Nanobody mutations against a molybdopterin synthase sulfur carrier subunit

Target, the bacterial molybdopterin synthase sulfur carrier subunit: MMSKIRTTIKFFASMKDAIGERERTVLLPEGSNVDYILKDLKNQYPKLAKMIDCSFIALNEEYALKHTLLKEGDSLAIIPPVSGG

Starting nanobody, numbered sequentially rather than by an antibody scheme: QVQLVESGGGLVQAGGSLRLSCAVSGRTLGIIYLGWFRQAPGKEREFVAGIRSSSGSTYVADSAKGRFTISRDNAKNSVYLQMDSLKPEDTALYYCAALQLERDSDDDEDDARVYWGQGTQVTVSS

Structure prediction before any mutation:
Amino acid sequence: MMSKIRTTIKFFASMKDAIGERERTVLLPEGSNVDYILKDLKNQYPKLAKMIDCSFIALNEEYALKHTLLKEGDSLAIIPPVSGG
Amino acid sequence: QVQLVESGGGLVQAGGSLRLSCAVSGRTLGIIYLGWFRQAPGKEREFVAGIRSSSGSTYVADSAKGRFTISRDNAKNSVYLQMDSLKPEDTALYYCAALQLERDSDDDEDDARVYWGQGTQVTVSS
């Protein structure tokens, strides 16, 4: 039996507008990392893939590496760029 | 509006050093994180180093640990990346980034924005 962890994903600015949600709680397999969420979001929203790739990713208000493991109760923020340039 | 202007890039031989500067100006209230990212041609942008505004805590990517140091001068509103023991694989366009969090004292929704500079080129020859 695979253990699950609960993570909150927070969407900001144009990311929030495009997805239509301010935040979403997801259940993930234990051992999931930040990259797991980013890939899952790009699969769900292919048109946002570039925006996601250019976004600042914060875990519990600190910059997150893609390989950073998630734990129960973590909060992941996806903050898109202000300008297209 | 937050403006970020990078400088200090150039051509340097492997093993050499460079110091990058990022001048931060404009509406800087609410900046909680400042950092350096880099992008080599044909590769994704990657994190290099960052500093949290409130605590001054620093974070450095594994590829740069022991070689690069991030620091800040609040009086000059500047962030620096000291790069030592440079390698050809450090060749990239280096960007300064600022994360600004805007919080309202009412029950309104929080918002956040990331700002990027135009970048400064670092080229390390073998």

Every structure and binding outcome here came from computational prediction, not measurement.

1. The binder's Ser53 to Trp and Ser55 to Asp in CDR2 were combined with Arg113 to Leu in CDR3. The starting design had no reliable pose, so the original contacts were unknown. As far as predicted binding went, the combination was about neutral. The pose remained uncertain, and the starting design stayed the current lead.

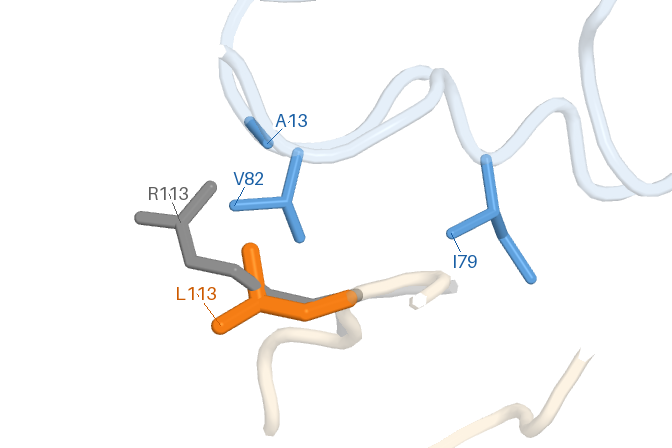
Arg113 to Leu, with the old side chain gray, the new one orange, and target Ala13, Ile79 and Val82 blue. Each close-up shows one of several predicted models, with close polar atoms joined by dashes; some don't hold up in repeat predictions, and the text doesn't count them.

2. Tyr33 to Arg in CDR1 was paired with Asp111 to Glu in CDR3, again with no known contacts. In the model, the pair appeared to compromise binding and was dropped. Without a dependable pose, no structural cause could be assigned.

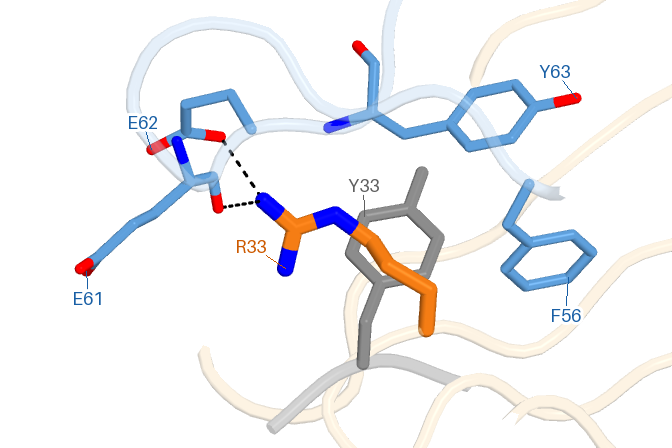
Tyr33 to Arg, with target Phe56, Glu61, Glu62 and Tyr63.

3. Asp110 to Glu lengthened an acidic CDR3 side chain whose partners were unknown. This mutant was predicted to bind much like the current lead and was not kept. Its placement on the target was still unresolved.

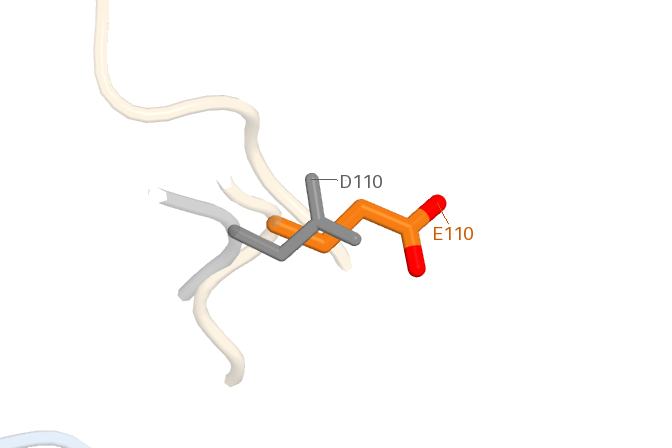
Asp110 to Glu, with no target residue near enough to draw.

4. Arg52 to Phe in CDR2 came with Tyr115 to Arg in CDR3, neither position having established contacts. Given these mutations, predicted binding dropped, and both were discarded. No trustworthy pose emerged to explain the loss.

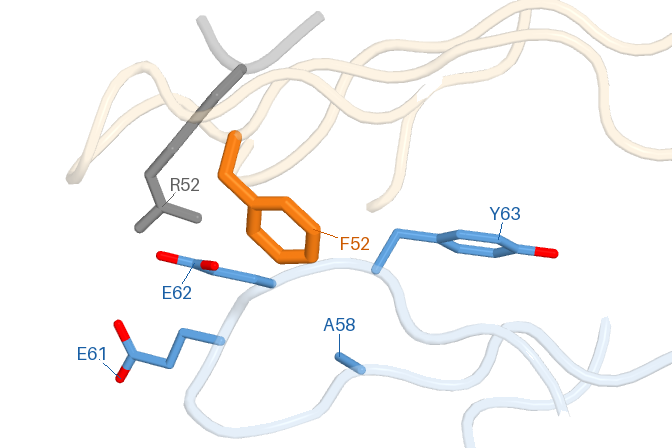
Arg52 to Phe, with target Ala58, Glu61, Glu62 and Tyr63.

5. Leu99 to Val and Glu109 to Tyr changed CDR3, whose contacts were still undefined. The pair likely favored complex formation, by prediction, and the mutant became the current lead. A credible pose appeared, with Val99 against target Phe56 and Tyr109 lacking a stable partner. Hydrophobic packing may have helped, as may removing a charge from a very acidic loop, but the effects were not separated.

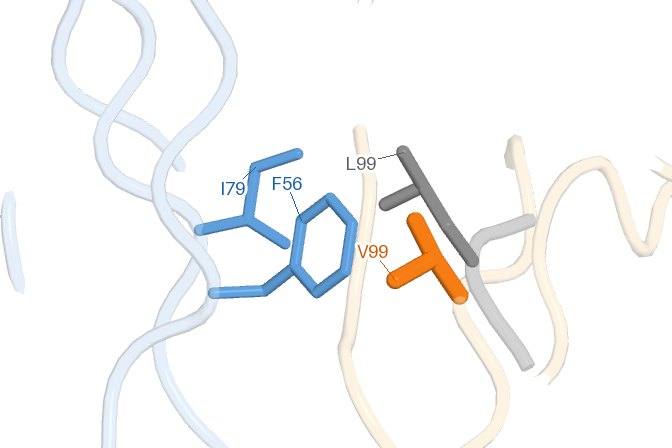
Leu99 to Val, with target Phe56 and Ile79.

6. Leu101 to Ile altered a CDR3 residue with no persistent target contact. Modelled binding was enhanced, and the mutation was carried forward. Ile101 had no regular partner either, but binder Tyr109 now lay against target Arg22. The beta-branched side chain may have acted indirectly by reshaping the loop.

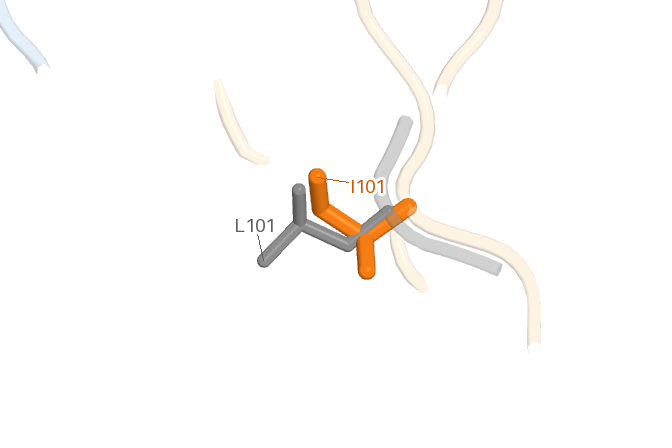
Leu101 to Ile, with no target residue within drawing range.

7. Ile32 to Val in CDR1 was combined with Val99 to Leu and Asp110 to Glu. Ile32 had no stable contact, Val99 rested on target Phe56 and Ile79, and Asp110 grazed target Phe12. For predicted binding the set was beneficial, and all three entered the current lead. The pose shifted: Leu99 packed against target Glu61, Val32 brushed it, and Glu110 just reached target Arg22. Binder Tyr33 and Arg52 settled against target Glu62, and Arg52 moved its hydrogen bond from the backbone of target Glu61 to that of Asn60. Binder Glu44 lost a salt bridge to target Lys66, and Tyr109 stopped packing against Arg22. The new seating around Glu62 plausibly outweighed these losses, though no single mutation could be credited.

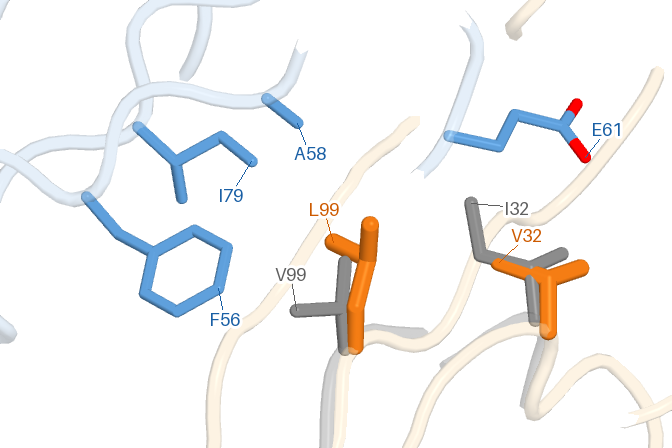
Val99 to Leu and Ile32 to Val, with the old binder overlaid on the new pose beside target Phe56, Ala58, Glu61 and Ile79.

8. Val114 to Tyr enlarged a CDR3 residue that sat against target Phe56 and Ile79. In the model this appeared to compromise binding severely, and Val114 was retained. Tyr114 kept Phe56, reached target Pro80 and Pro81, and formed a backbone-to-backbone hydrogen bond with target Val82. However, binder Arg52 lost its bond to Asn60, while target Glu61 lost Leu99's packing and Tyr109's hydrogen bond. The larger ring probably pushed the binder out of register with that target loop.

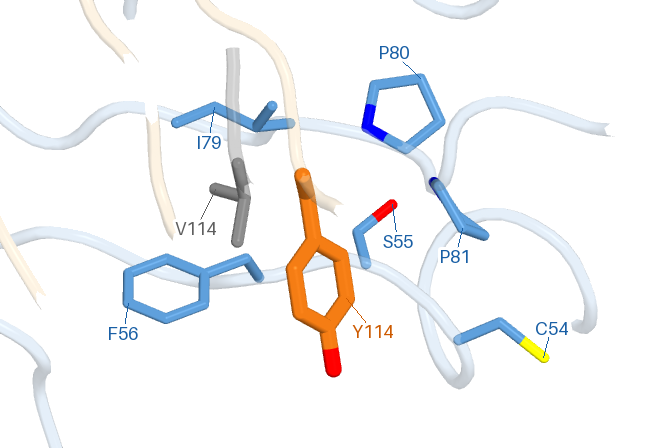
Val114 to Tyr, with target Phe56, Ile79, Pro80 and Pro81.

9. Tyr109 to Gln replaced a residue that packed against target Lys10, Phe12 and Glu61, and hydrogen-bonded to Glu61 and, through its backbone, to Arg22. The mutant was predicted to bind more tightly and became the current lead. Gln109 only skimmed Arg22, but binder Glu110 gained a salt bridge with Lys10. Removing the ring may have let those charges meet, a pairing apparently worth more than the aromatic contacts.

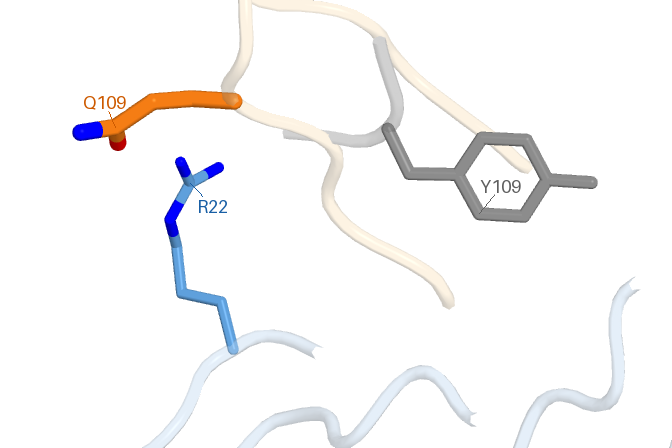
Tyr109 to Gln, with the old binder overlaid on the new pose beside target Arg22.

10. Tyr33 to Pro removed a ring that lay against target Phe56, Glu62 and Tyr63. Predicted binding dropped sharply, and the mutation was discarded. Pro33 made no lasting contact, and binder Arg52 lost its bond to Asn60. New hydrogen bonds from binder Ser54 to Glu62 and Tyr59 to the Tyr63 backbone apparently could not replace the lost packing. Proline may also have constrained CDR1.

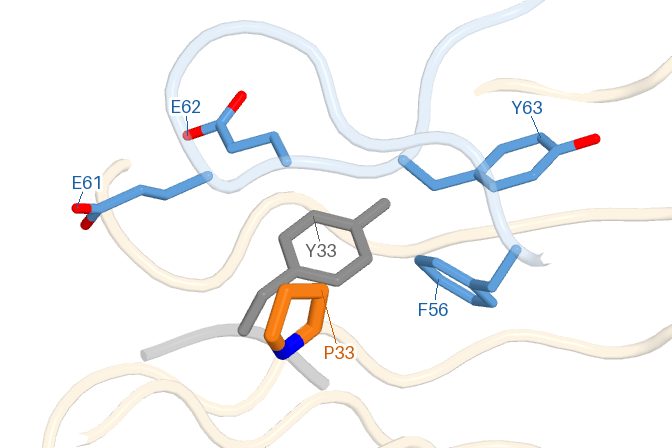
Tyr33 to Pro, with target Phe56, Glu61, Glu62 and Tyr63.

11. Val32 to Asn put a polar amide where valine had leaned on target Glu61. The mutation was computed to strongly disfavor complex formation and was not kept. Asn32 had no steady partner. Binder Leu99 moved from Glu61 to target Phe56 and Ile79, and binder Asp111 bonded to the backbone of target Ala13, but the Arg52 bond to Asn60 and the Glu110 bridge to Lys10 disappeared. A small nonpolar residue here probably helped hold the binder's loops around Glu61.

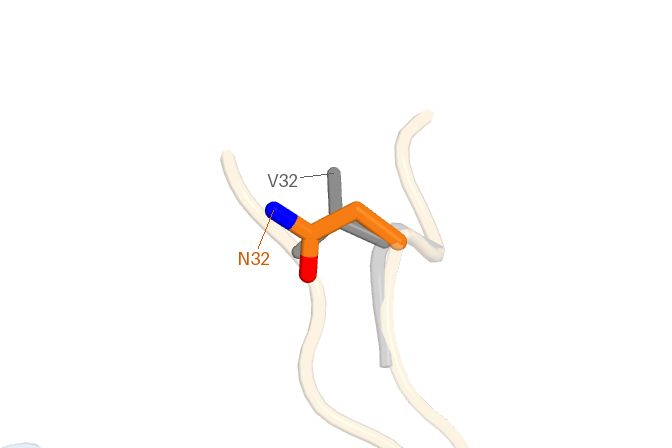
Val32 to Asn, with the old binder overlaid on the new pose and no target residue close enough to show.

12. Tyr33 to Thr was paired with Arg52 to Gly. Tyr33 had contacted target Phe56, Glu62 and Tyr63, while Arg52 had packed and salt-bridged with Glu62 and bonded to the Asn60 backbone. Modelled binding was greatly diminished, so the current lead stood. Thr33 made only glancing contacts and Gly52 no stable ones, although binder Leu99 gained Phe56. Both replacements were probably too short to hold Glu62, but their shares of the loss were unresolved.

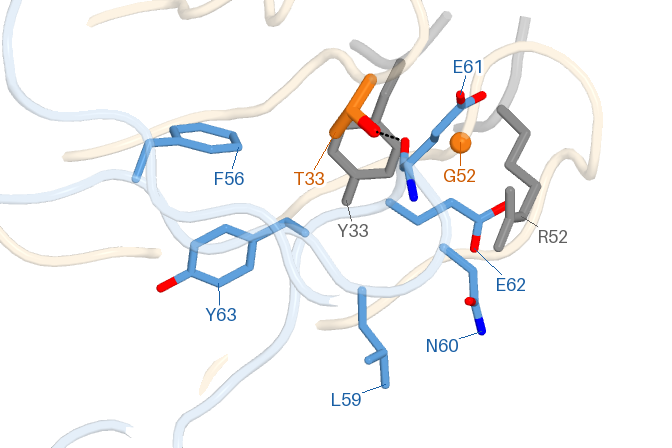
Tyr33 to Thr and Arg52 to Gly, with target Phe56, Asn60, Glu61, Glu62 and Tyr63.

13. Tyr33 to Arg was combined with Asp108 to Leu in CDR3. The tyrosine had spanned target Phe56, Glu62 and Tyr63, whereas Asp108 had no consistent contact. For predicted binding the pair was highly detrimental, and it was dropped. Arg33 salt-bridged to Glu62, bonded to the target Glu61 backbone and packed against Glu61 and Tyr63, but missed Phe56. The Leu108 backbone bonded to target Arg22, and binder Glu44 regained target Lys66. Meanwhile Arg52 lost its Asn60 bond and Glu62 packing, and Leu99 left Glu61. Arg33 may have competed with Arg52 for the acidic loop, though Leu108 could also have contributed.

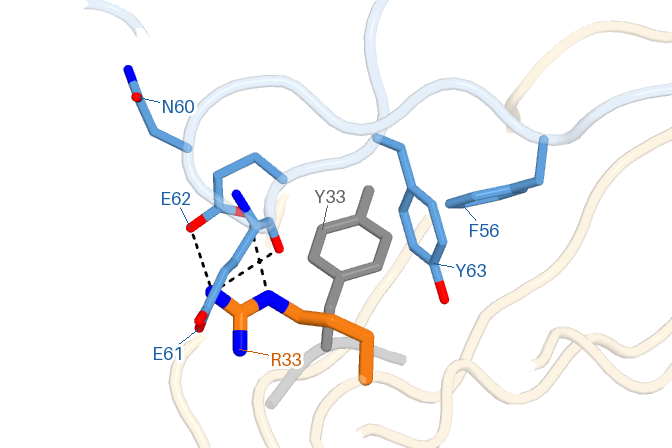
Tyr33 to Arg, with target Phe56, Asn60, Glu61, Glu62 and Tyr63.

14. Tyr33 to Phe removed only the hydroxyl from the residue touching target Phe56, Glu62 and Tyr63. In the model this appeared to compromise binding greatly, and tyrosine was retained. Phe33 kept Phe56 and Tyr63 but lost Glu62, while binder Tyr59 bonded to the Tyr63 backbone and Leu99 gained Phe56. The ring alone seemed insufficient, perhaps because the polar tip supplied the reach to Glu62.

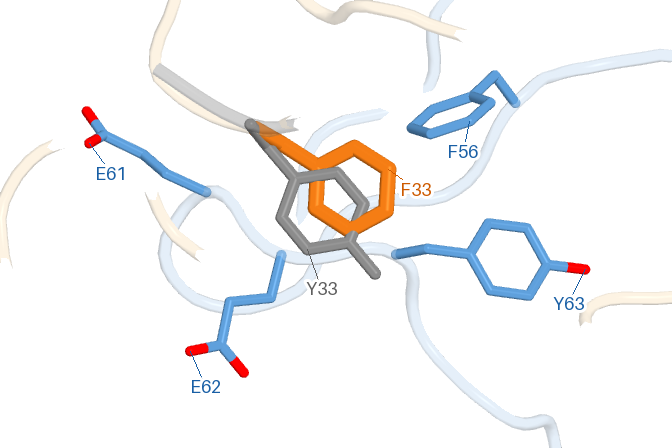
Tyr33 to Phe, with target Phe56, Glu61, Glu62 and Tyr63.

15. Tyr33 to His, Arg52 to Lys and Gln109 to Trp were made together. On the target, Tyr33 had touched Phe56, Glu62 and Tyr63, Arg52 had held Asn60 and Glu62, and Gln109 had grazed Arg22. The mutant was predicted to bind far more loosely and was set aside. In a shifted pose, His33 lost Tyr63 but bonded to the target Glu61 backbone, and Lys52 kept the Glu62 bridge without the Asn60 bond. Trp109 bonded to Glu61 and packed against it and target Phe12, Ala58 and Ala77. Binder Glu110 lost Lys10, Leu99 traded Glu61 for Phe56 and Ile79, and binder Glu44 approached the like-charged target Asp53. Poorer polar pairing may have outweighed the added packing, with no one mutation clearly responsible.

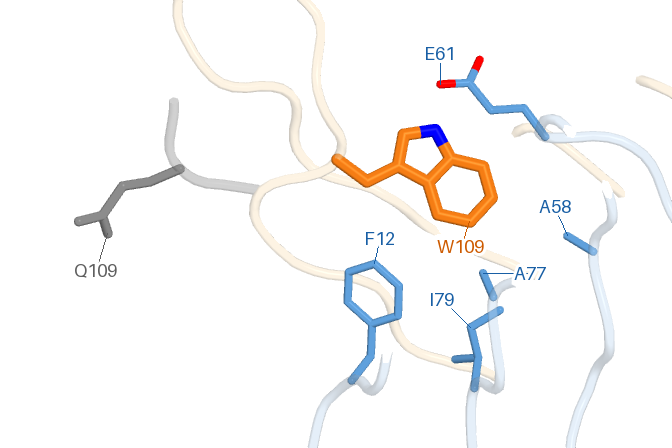
Gln109 to Trp, with the old binder overlaid on the new pose beside target Phe12, Ala58, Glu61, Ala77 and Ile79.

16. Arg52 to Tyr replaced the side chain that bridged to target Glu62 and bonded to the Asn60 backbone. Predicted binding fell steeply, and arginine stayed. Tyr52 still lay against Glu62 but made neither polar interaction. Binder Leu99 gained Phe56, and Glu110 came near target Glu61, another negative charge. The site seemed to need arginine's charge and hydrogen-bond donors more than bulk.

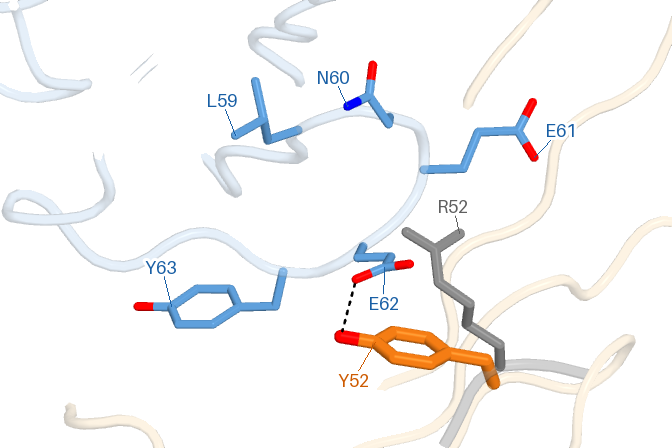
Arg52 to Tyr, with target Leu59, Asn60, Glu61, Glu62 and Tyr63.

17. Tyr59 to Arg changed a CDR2 residue in light contact with target Glu62 and Leu65. It was computed to favor complex formation and joined the current lead. Arg59 formed a salt bridge with Glu62 and a hydrogen bond to the target Tyr63 backbone. From this position, added positive charge could apparently engage the acidic loop without displacing binder Tyr33 or Arg52.

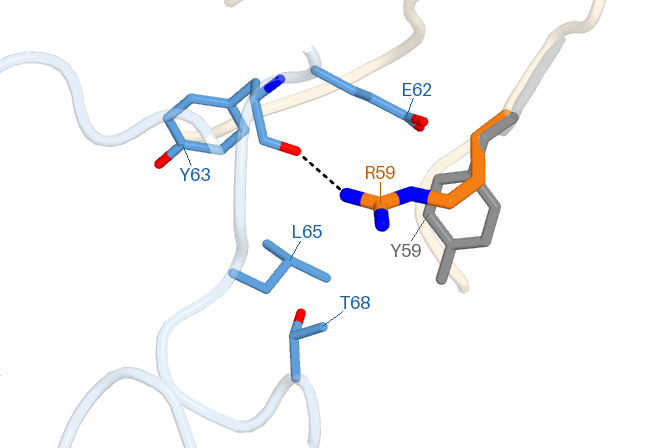
Tyr59 to Arg, with target Glu62, Tyr63, Leu65 and Thr68.

18. Tyr33 to Glu substituted an acid for the ring against target Phe56, Glu62 and Tyr63. Modelled binding was greatly diminished, and the mutation was rejected. Glu33 bonded to the Tyr63 backbone but lost Phe56 and pressed against Glu62. Binder Arg59 gained packing with Glu62, while Gln109 lost its packing with target Arg22. Charge repulsion and the missing ring were the likely causes.

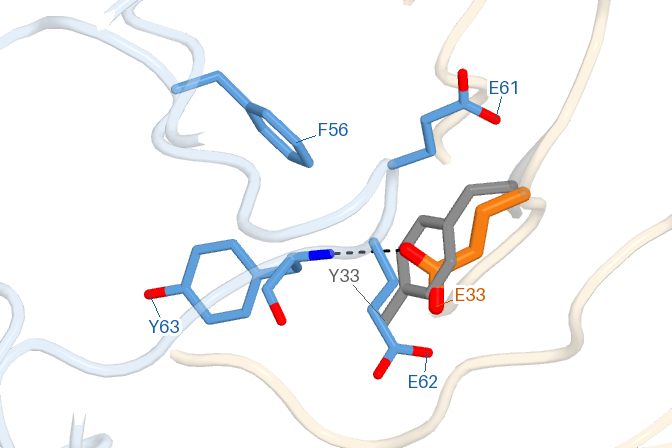
Tyr33 to Glu, with target Phe56, Glu61, Glu62 and Tyr63.

19. Leu99 to Phe enlarged the CDR3 residue resting on target Glu61. As far as predicted binding went, this was detrimental, and leucine was kept. Phe99 retained Glu61 and added target Phe56, Ala58 and Ile79. However, binder Tyr33 and Trp116 lost Phe56, and binder Ala112 lost Ile79. The ring probably crowded its neighbors off a surface they already covered.

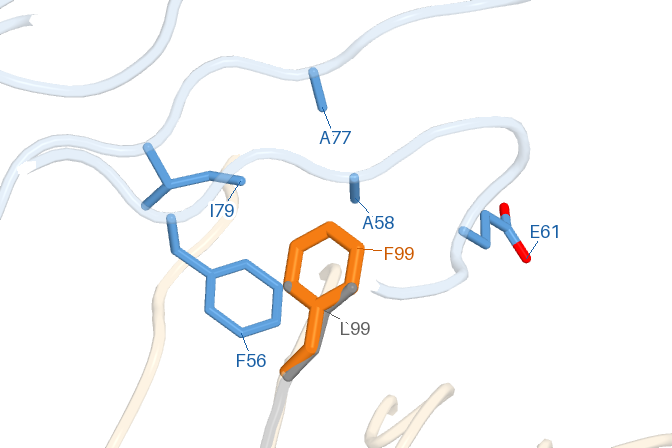
Leu99 to Phe, with target Phe56, Ala58, Glu61, Ala77 and Ile79.

The best design came from trial 17 and carried Ile32 to Val, Tyr59 to Arg, Leu101 to Ile, Glu109 to Gln and Asp110 to Glu. It had a confidently modelled interface and far better predicted binding than the start.

Final sequence: QVQLVESGGGLVQAGGSLRLSCAVSGRTLGIVYLGWFRQAPGKEREFVAGIRSSSGSTRVADSAKGRFTISRDNAKNSVYLQMDSLKPEDTALYYCAALQIERDSDDDQEDARVYWGQGTQVTVSS

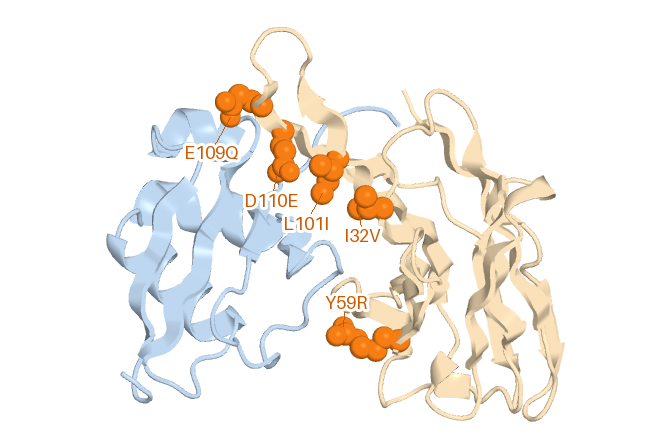
The final complex, with the target pale blue, the binder pale orange, and side chains that differ from the start as orange spheres.

The predictions favored a binder that gripped the target's acidic loop from Asn60 to Tyr63. Binder Arg52 and Arg59 each paired with Glu62 and hydrogen-bonded to the nearby backbone, while Tyr33 spanned Phe56, Glu62 and Tyr63 in a way even phenylalanine did not reproduce. Aliphatic Val32, Leu99 and Ile101 packed around target Glu61. Acidic Glu110 met target Lys10, and polar Gln109 bonded to target Arg22.

The target's adjoining hydrophobic surface was covered by small binder residues, Ala112 on Phe12 and Ile79 and Val114 on Phe56 and Ile79. Framework aromatics Phe37, Phe47 and Trp116, which were never varied, together covered target Phe56, Tyr63 and Leu65.

The predictions disfavored replacing binder Tyr33 or Arg52, placing an acid beside target Glu62, putting a polar amide at binder position 32, and using bulky aromatics at 99, 109 or 114. New contacts at a mutated residue tended not to pay when they cost established ones nearby.